The starting design was a helical minibinder of 63 residues, modelled against bacterial 6,7-dimethyl-8-ribityllumazine synthase, an enzyme of riboflavin biosynthesis. All structures and binding effects here were computed, and none was measured.

The target sequence: MKTTVDTSGLPRIERPRAIHILCSKWYPELVRSLTTTCEKVLRANGFTDVITHTLPGSLELPLAARDLLAEDREHAIDAIICFGVIVKGETYHFEMISNECIRGLGDVMHEFRRPVIVEVIPVTDIAHAAVRAADDEYNKGIEAAVAAIEMIAWRRRVTRT

The starting binder: MSAREAAKRWLERAAKVPSIREYLREYYSDEEIRENIEEVADRFLRERNLTEEEAYRADRSLA

Structure prediction before any mutation:
């Protein structure tokens, strides 16, 4: 049984800044379910500036995130949220792509000290990605939005940003 | 709705989505899905080890 994420009692963010959603173009109907659900939660919590970008694949997400943050000299971006679906189809290519995507996004998050939420979903079968993108309370877009809000609040409190 | 019915509905929709259709072609022909959907749905559920709840949830992914 998948767990739900509680959206009640989320911290209130004063003067919310932009949220950028970066998504892979593969399996766009499933990714759209994740991004639209994520956007609904963000907007319900006061984030009105939500920008979605589509990239060629999951391997391109780290560079896109890096470029967005490198150009964000005035700190107009509160967080980046990444979505993608990676389906195992070959031996080690699946693991290489998944690992490099996660490693690269981690590097970007630490380099720029901004929340980078990763919901790139590696699965052995597309049906399992469909389960995670269902239009219900278990949709992984909800978890991504909640994590972003919680990280923004936490960092503002402890770093005075 | 039963797990079989949920799987059947998802497969019918998924077969019309180009990227997912290309994935499904590795396992089922378009003709099988059109003409033998009940058998395909049973195989789909069994081969992927989907619970009834998971089949229901997968069906909601393409709404």
């Amino acid at each position: 049984m998948k767990t739900t994420v509680d959206t009640s009692g989320l911290p209130r963010i004063e003067r919310p800044r932009a949220i950028h959603i970066l998504c892979s173009k593969w399996y766009p109907e499933l990714v759209r379910s994740l991004t639209t659900t994520c956007e609904k939660v963000l907007r319900a919590n006061g984030f009105t500036d939500v920008i979605t970008h589509t990239l060629p694949g999951s391997l391109e997400l780290p560079l896109a995130a890096r470029d967005l943050l490198a150009e964000d000299r005035e700190h107009a971006i509160d967080a980046i949220i990444c979505f993608g679906v990676i389906v195992k189809g070959e031996t080690y290519h699946f693991e290489m792509i998944s690992n490099e995507c996660i490693r690269g996004l981690g590097d970007v998050m630490h380099e720029f000290r901004r929340p980078v939420i990763v919901e790139v979903i590696p699965v052995t079968d597309i049906a399992h990605a469909a389960v995670r993108a269902a239009d219900d309370e278990y949709n992984k877009g909800i978890e991504a939005a909640v994590a972003a809000i919680e990280m923004i609040a936490w960092r503002r409190r402890v770093t005075r940003t | 709705m039963s797990a079989r019915e949920a799987a059947k509905r998802w497969l019918e929709r998924a077969a019309k989505v180009p990227s997912i259709r290309e994935y499904l072609r590795e396992y089922y022909s378009d003709e099988e899905i059109r003409e033998n959907i009940e058998e395909v749905a049973d195989r789909f559920l069994r081969e992927r080890n989907l619970t009834e709840e998971e089949a229901y949830r997968a069906d909601r992914s393409l709404a």

The binder lay across a target helix that presented Ile126, Ala127, Ala130 and Val131, a run of nonpolar side chains. From the binder, Phe44 covered Ala127, Trp10 and Ser61 met Ala130, and Glu54 and Arg57 rested on Val131. To one side, binder residues Val17, Ser19 and Ile20 faced the target's Tyr27 and Glu29, while binder Tyr23 reached Val87, Asp125 and Ile126. Around this patch, the binder's Arg48, Arg57 and Arg60 made polar contacts with target aspartates.

The first candidate carried Ala58Gly, and predicted binding was reduced. Ala58, in the binder's fifth helix, had only grazed the target's Ala127, Ala130 and Val131. The variant could not be placed reliably, but glycine may have loosened the helix and left that nonpolar surface less covered. The starting design remained the incumbent, the best so far.

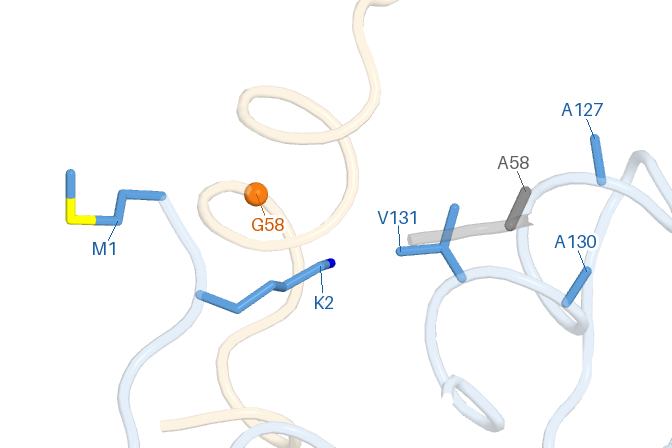
Ala58Gly overlaid on the earlier pose near target Ala127, Ala130 and Val131, with the old side chain gray, the new residue orange and the target's residues blue. These views use one predicted model apiece and draw its polar contacts as dashes; the text follows the consensus of the predictions, so the two can differ.

Next, Ala58Ile was paired with Ser61Tyr, and the predicted effect was negative. Ser61 had sat in a binder loop against target Ala130, and no dependable pose emerged for the pair. Isoleucine branches close to the backbone and tyrosine is far bulkier than serine, so either might have fitted poorly.

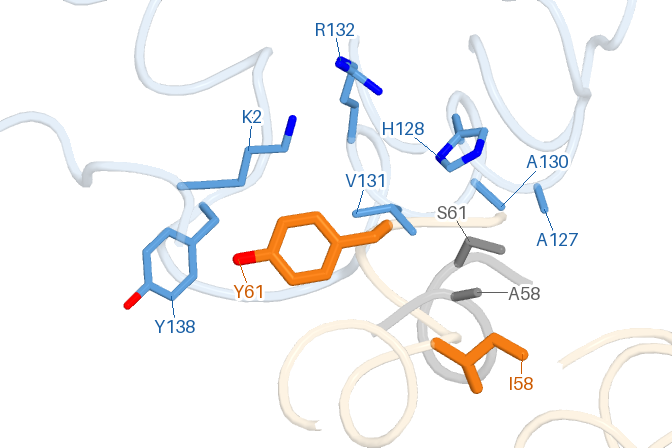
Ala58Ile and Ser61Tyr overlaid on the earlier pose, near target Ala127, Ala130, Val131 and Tyr138.

Glu54Asp was predicted to be tolerated, with no real gain, and was not kept. It preserved the charge but shortened a fifth-helix side chain that had leaned on target Val131. Whether that contact survived was unclear, because the variant's placement was uncertain.

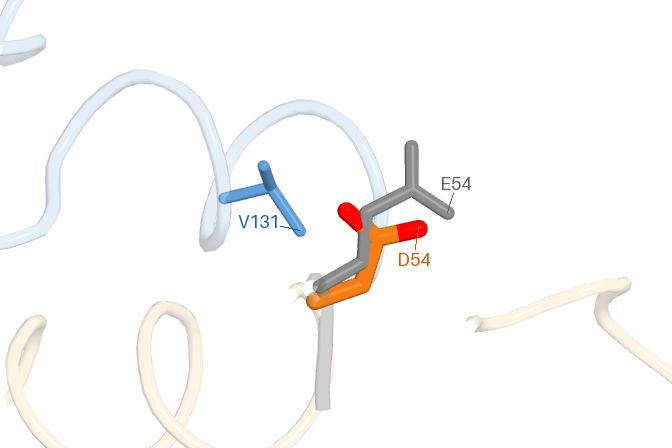
Glu54Asp beside target Val131.

With Arg48Tyr and Arg57Thr together, the modelled interface deteriorated. Binder Arg48 had formed a salt bridge with target Asp125, and Arg57 another with Asp136 while lying along Val131, Ala134 and Tyr138. Removing positive charges opposite acidic residues was a plausible cause, although there was no trustworthy pose and neither mutation was isolated.

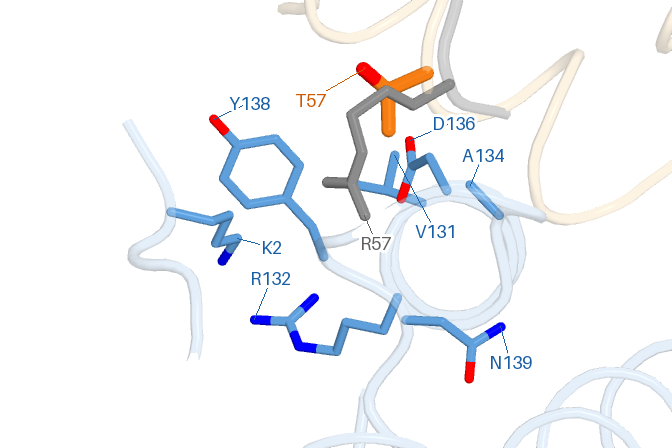
Arg57Thr overlaid on the earlier pose, among target Val131, Ala134, Asp136 and Tyr138.

Another candidate combined Trp10Phe with Ala58Leu, and predicted binding was greatly improved. In the binder's first helix, Phe10 kept the contact with target Ala130 using a smaller ring system. Leu58 pressed against Ala127, Ala130 and Val131, which alanine had hardly reached, and binder Leu62 gained a contact with target Leu30. Leucine suits a helix and plausibly filled the space above the target's small alanines, but the credit belonged to the pair. This became the incumbent.

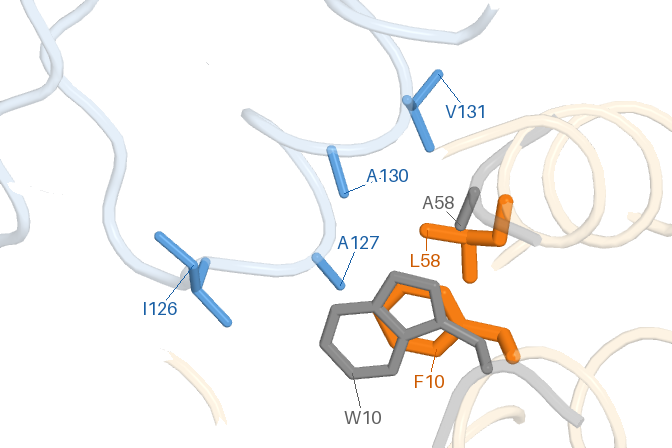
Trp10Phe and Ala58Leu with target Ile126, Ala127, Ala130 and Val131.

On that background, Val17Ile was predicted to be harmful. This binder loop position touched target Glu29 both before and after, so the contacts did not explain the loss. Valine stayed.

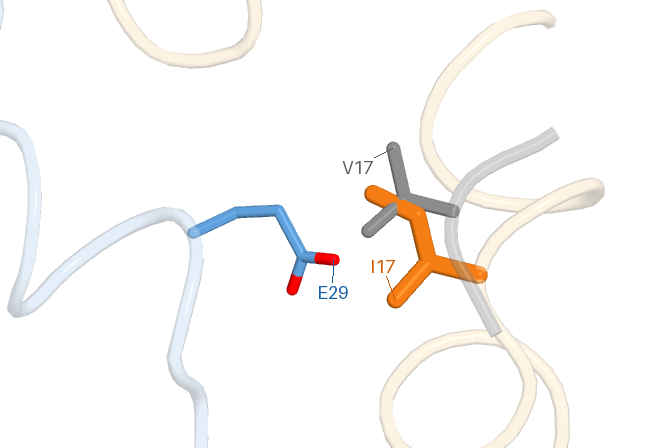
Val17Ile next to target Glu29.

Ile20Arg had a strongly negative predicted effect. From the binder's second helix, Ile20 had nestled against the target's Tyr27 and Leu30. The arginine variant found no convincing pose, perhaps because a long, charged side chain is costly to bury between an aromatic ring and a leucine.

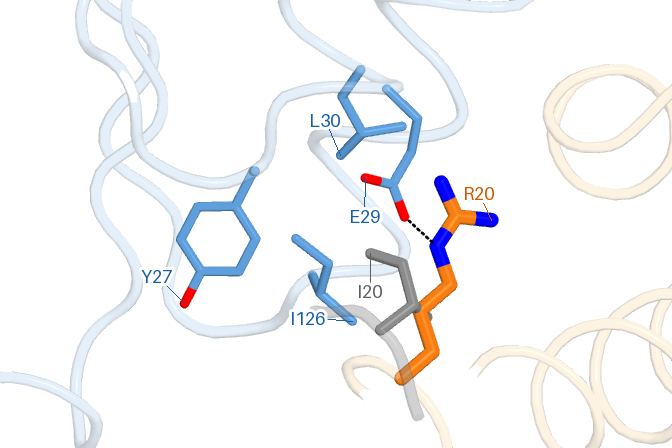
Ile20Arg with target Tyr27, Glu29, Leu30 and Ile126.

When Arg57Asn was tried, predicted binding was sharply reduced. In the incumbent, Arg57 no longer made its salt bridge, but still stretched across target Val131, Ala134, Asp136 and Tyr138. Asparagine probably lacked the reach to cover that surface, although its own contacts could not be established.

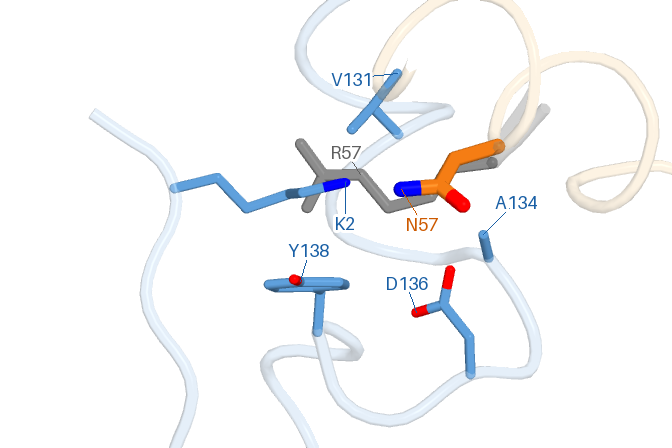
Arg57Asn among target Val131, Ala134, Asp136 and Tyr138.

Phe44Met was predicted to be very damaging. Phe44, in the binder's fourth helix, had covered target Ala127, and the variant had no reliable placement. Methionine is also nonpolar, which suggested that the ring's flat, rigid shape mattered, either against the target or within the binder's own fold.

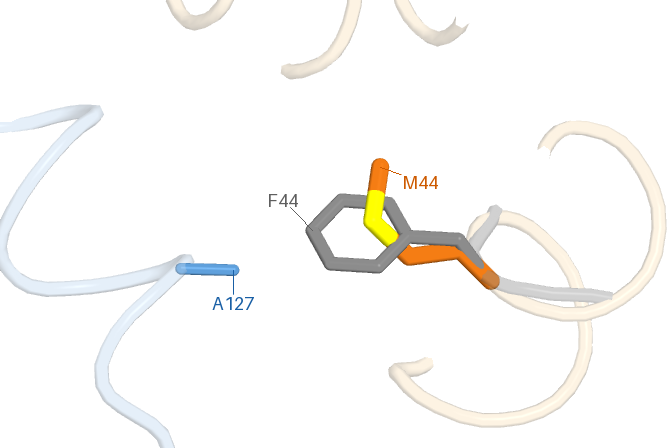
Phe44Met beside target Ala127.

Arg48Tyr then returned alongside Ser61Met, and the modelled interface deteriorated badly. Tyrosine could not reproduce the salt bridge to target Asp125, and methionine added bulk where serine had sat close to target Ala130 and Ala134. Either could have been responsible, and the pose was too uncertain to say more.

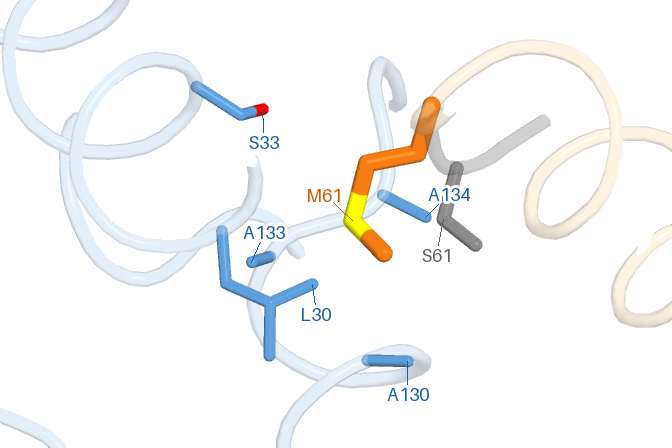
Ser61Met near target Leu30, Ala130, Ala133 and Ala134.

Arg60Leu left predicted binding essentially unchanged. This fifth-helix position lost its salt bridge to target Asp136, but leucine still touched that residue, and the hydrogen bond between its backbone and that of target Asp135 persisted. The charge seemed dispensable in this setting, but the mutation was not adopted.

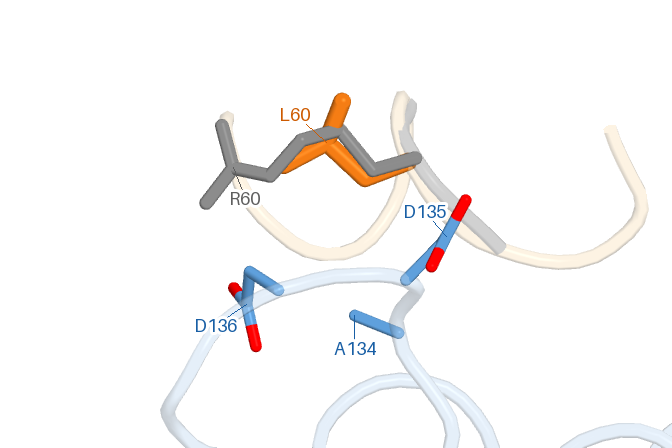
Arg60Leu with target Ala134, Asp135 and Asp136.

Ser19Asp was predicted to be advantageous. In the binder's second helix, serine had touched target Tyr27 and formed a hydrogen bond to Glu29. Aspartate stayed against Tyr27 and bonded to its backbone instead. Elsewhere, binder Ser61 gained a hydrogen bond to the backbone of target Ala130, and binder Leu62 reached Glu29. A carboxylate is a good acceptor for a backbone amide, which may have anchored this edge more firmly. The candidate became the incumbent.

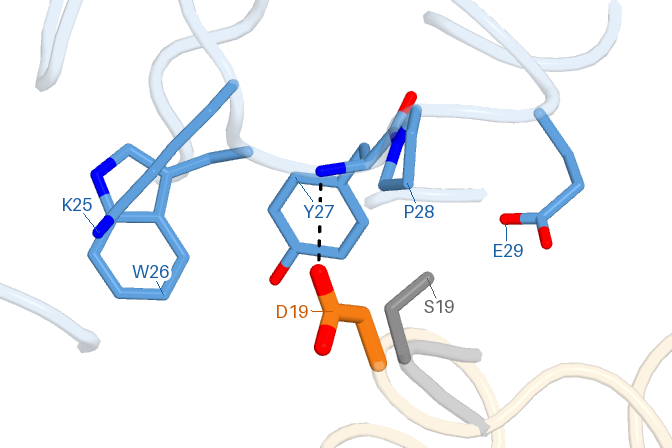
Ser19Asp near target Trp26, Tyr27, Pro28 and Glu29.

Arg60Leu was then tried with Asp19 in place, and its predicted effect was strongly negative. Leucine touched target Ala134 and Asp136, but this time the backbone hydrogen bond to Asp135 vanished along with the salt bridge. Binder Leu58 slipped off Ala130, Ser61 lost its hydrogen bond and its contact with Ala134, and binder Glu26 came near the similarly charged target Glu90. A mutation that had looked harmless in one background apparently unsettled the wider interface in another, and Arg60 was retained.

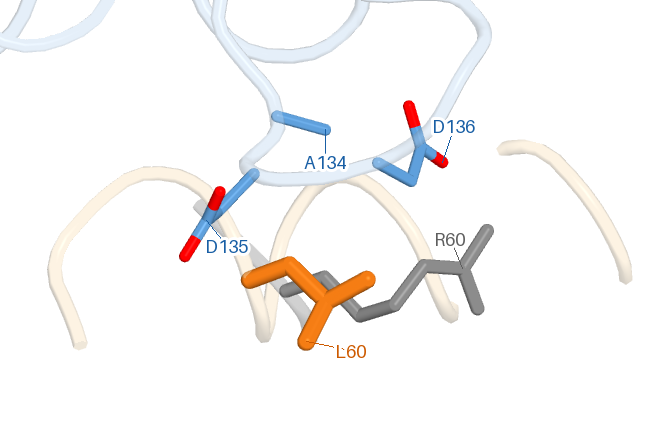
Arg60Leu in the Asp19 design, beside target Ala134, Asp135 and Asp136.

With Ser61Phe, predicted binding was greatly reduced. The ring kept serine's contacts with target Ala130 and Ala134 and added Glu29, Leu30 and Ala133, but gave up the hydrogen bond to the Ala130 backbone. Although binder Arg48 and Leu50 gained contacts, Ile20 came away from target Tyr27 and Leu30, and Leu58 from Ala127. The ring may have acted as a wedge, gaining neighbors at the expense of packing elsewhere.

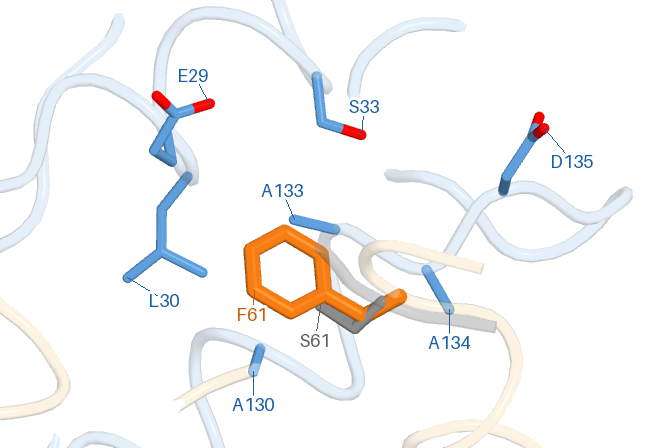
Ser61Phe among target Glu29, Leu30, Ala130, Ala133 and Ala134.

Tyr23Phe and Phe44His, made together, were predicted to be highly damaging. Binder Tyr23 had touched target Val87, Glu90, Asp125 and Ile126, with a hydrogen bond to Asp125. One mutation removed its hydroxyl, while the other put a smaller, more polar ring at the position facing target Ala127. No clear pose resulted, and their effects could not be separated, though position 44 had already appeared sensitive.

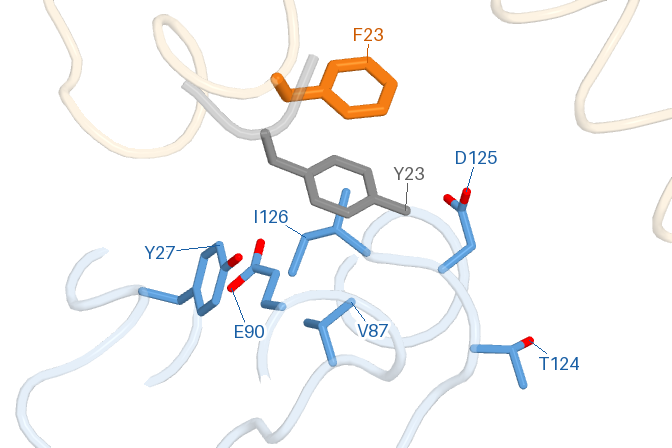
Tyr23Phe overlaid on the earlier pose, with target Val87, Glu90, Asp125 and Ile126.

Glu54Asp came up again, and the modelled interface improved. Aspartate touched target Val131 just as glutamate had, so the differences lay elsewhere. The backbone of binder Arg48 formed a hydrogen bond to target His128, and binder Leu50 settled onto Ala127 and His128. In exchange, Tyr23 lost its hydrogen bond to target Asp125, Leu58 its contact with Ala127, and Leu62 its contact with Glu29. The shorter side chain may have allowed a small repositioning that paid off here but not in the starting design. Asp54 was carried forward.

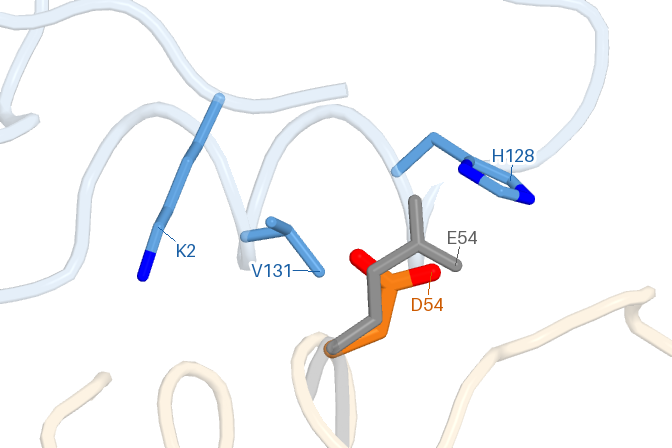
Glu54Asp with target Lys2, His128 and Val131.

Tyr23Arg was predicted to be helpful. From the binder's second helix, arginine kept the contacts with target Val87 and Ile126 and exchanged Asp125 for Tyr27, while binder Ile20 shifted from Tyr27 to Ile126. No salt bridge appeared at the new residue, so the benefit may have come from its long side chain fitting along these surfaces. This candidate replaced the incumbent.

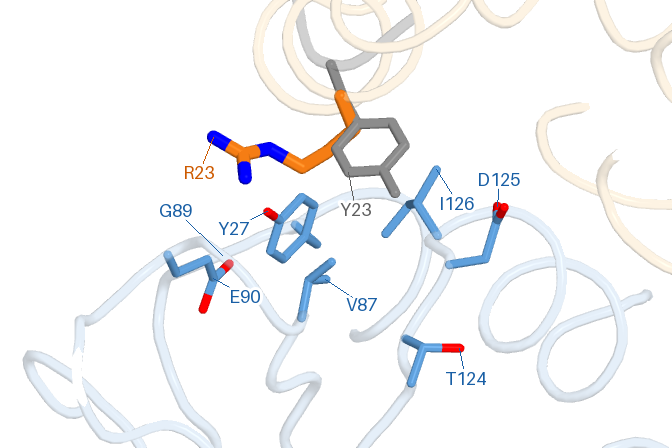
Tyr23Arg among target Tyr27, Val87, Glu90, Asp125 and Ile126.

That design was the best overall. It carried Trp10Phe, Ser19Asp, Tyr23Arg, Glu54Asp and Ala58Leu, its interface was modelled with confidence, and its predicted binding was greatly improved over the start.

The final binder: MSAREAAKRFLERAAKVPDIRERLREYYSDEEIRENIEEVADRFLRERNLTEEDAYRLDRSLA

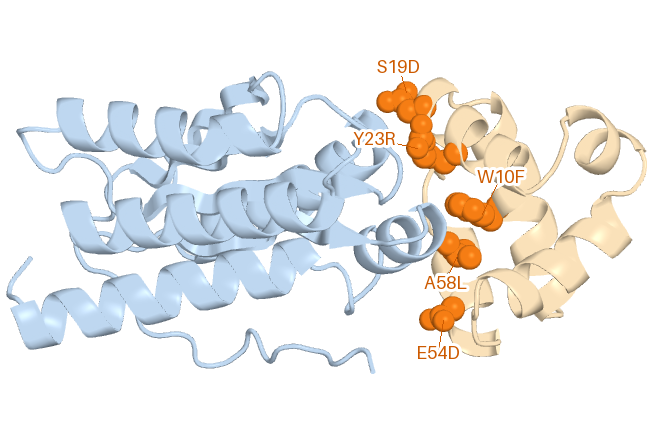
The whole final complex, with the target pale blue, the binder pale orange and the side chains that differ from the start as orange spheres.

Against this target, the predictions favored well-fitted nonpolar cover for the helical face from Ile126 to Val131 and for nearby Leu30. On the binder, that meant Phe10 and Leu58, which together gave the largest gain, a phenylalanine ring at 44, and a nonpolar isoleucine at 20, supported by Leu50 and Leu62. Around the rim, they favored aspartate at 19 to bond with the backbone of target Tyr27, valine at 17 and, in the later background, the shorter acid at 54. Arginine suited positions 23 and 57, apparently for its reach, and positions 48 and 60, where it paired with target Asp125 and Asp136. Position 61 did best as a small serine that could bond to the target backbone.

The predictions disfavored arginine at 20, glycine at 58, a short side chain at 57, replacement of Phe44 and bulk at 61, even when that bulk added local contacts. Arg48 was only ever replaced alongside another mutation, so the case for keeping it was less direct. Giving up Arg60 was tolerated in one background and very damaging in the next, so the predictions favored keeping that arginine opposite the target's acidic loop.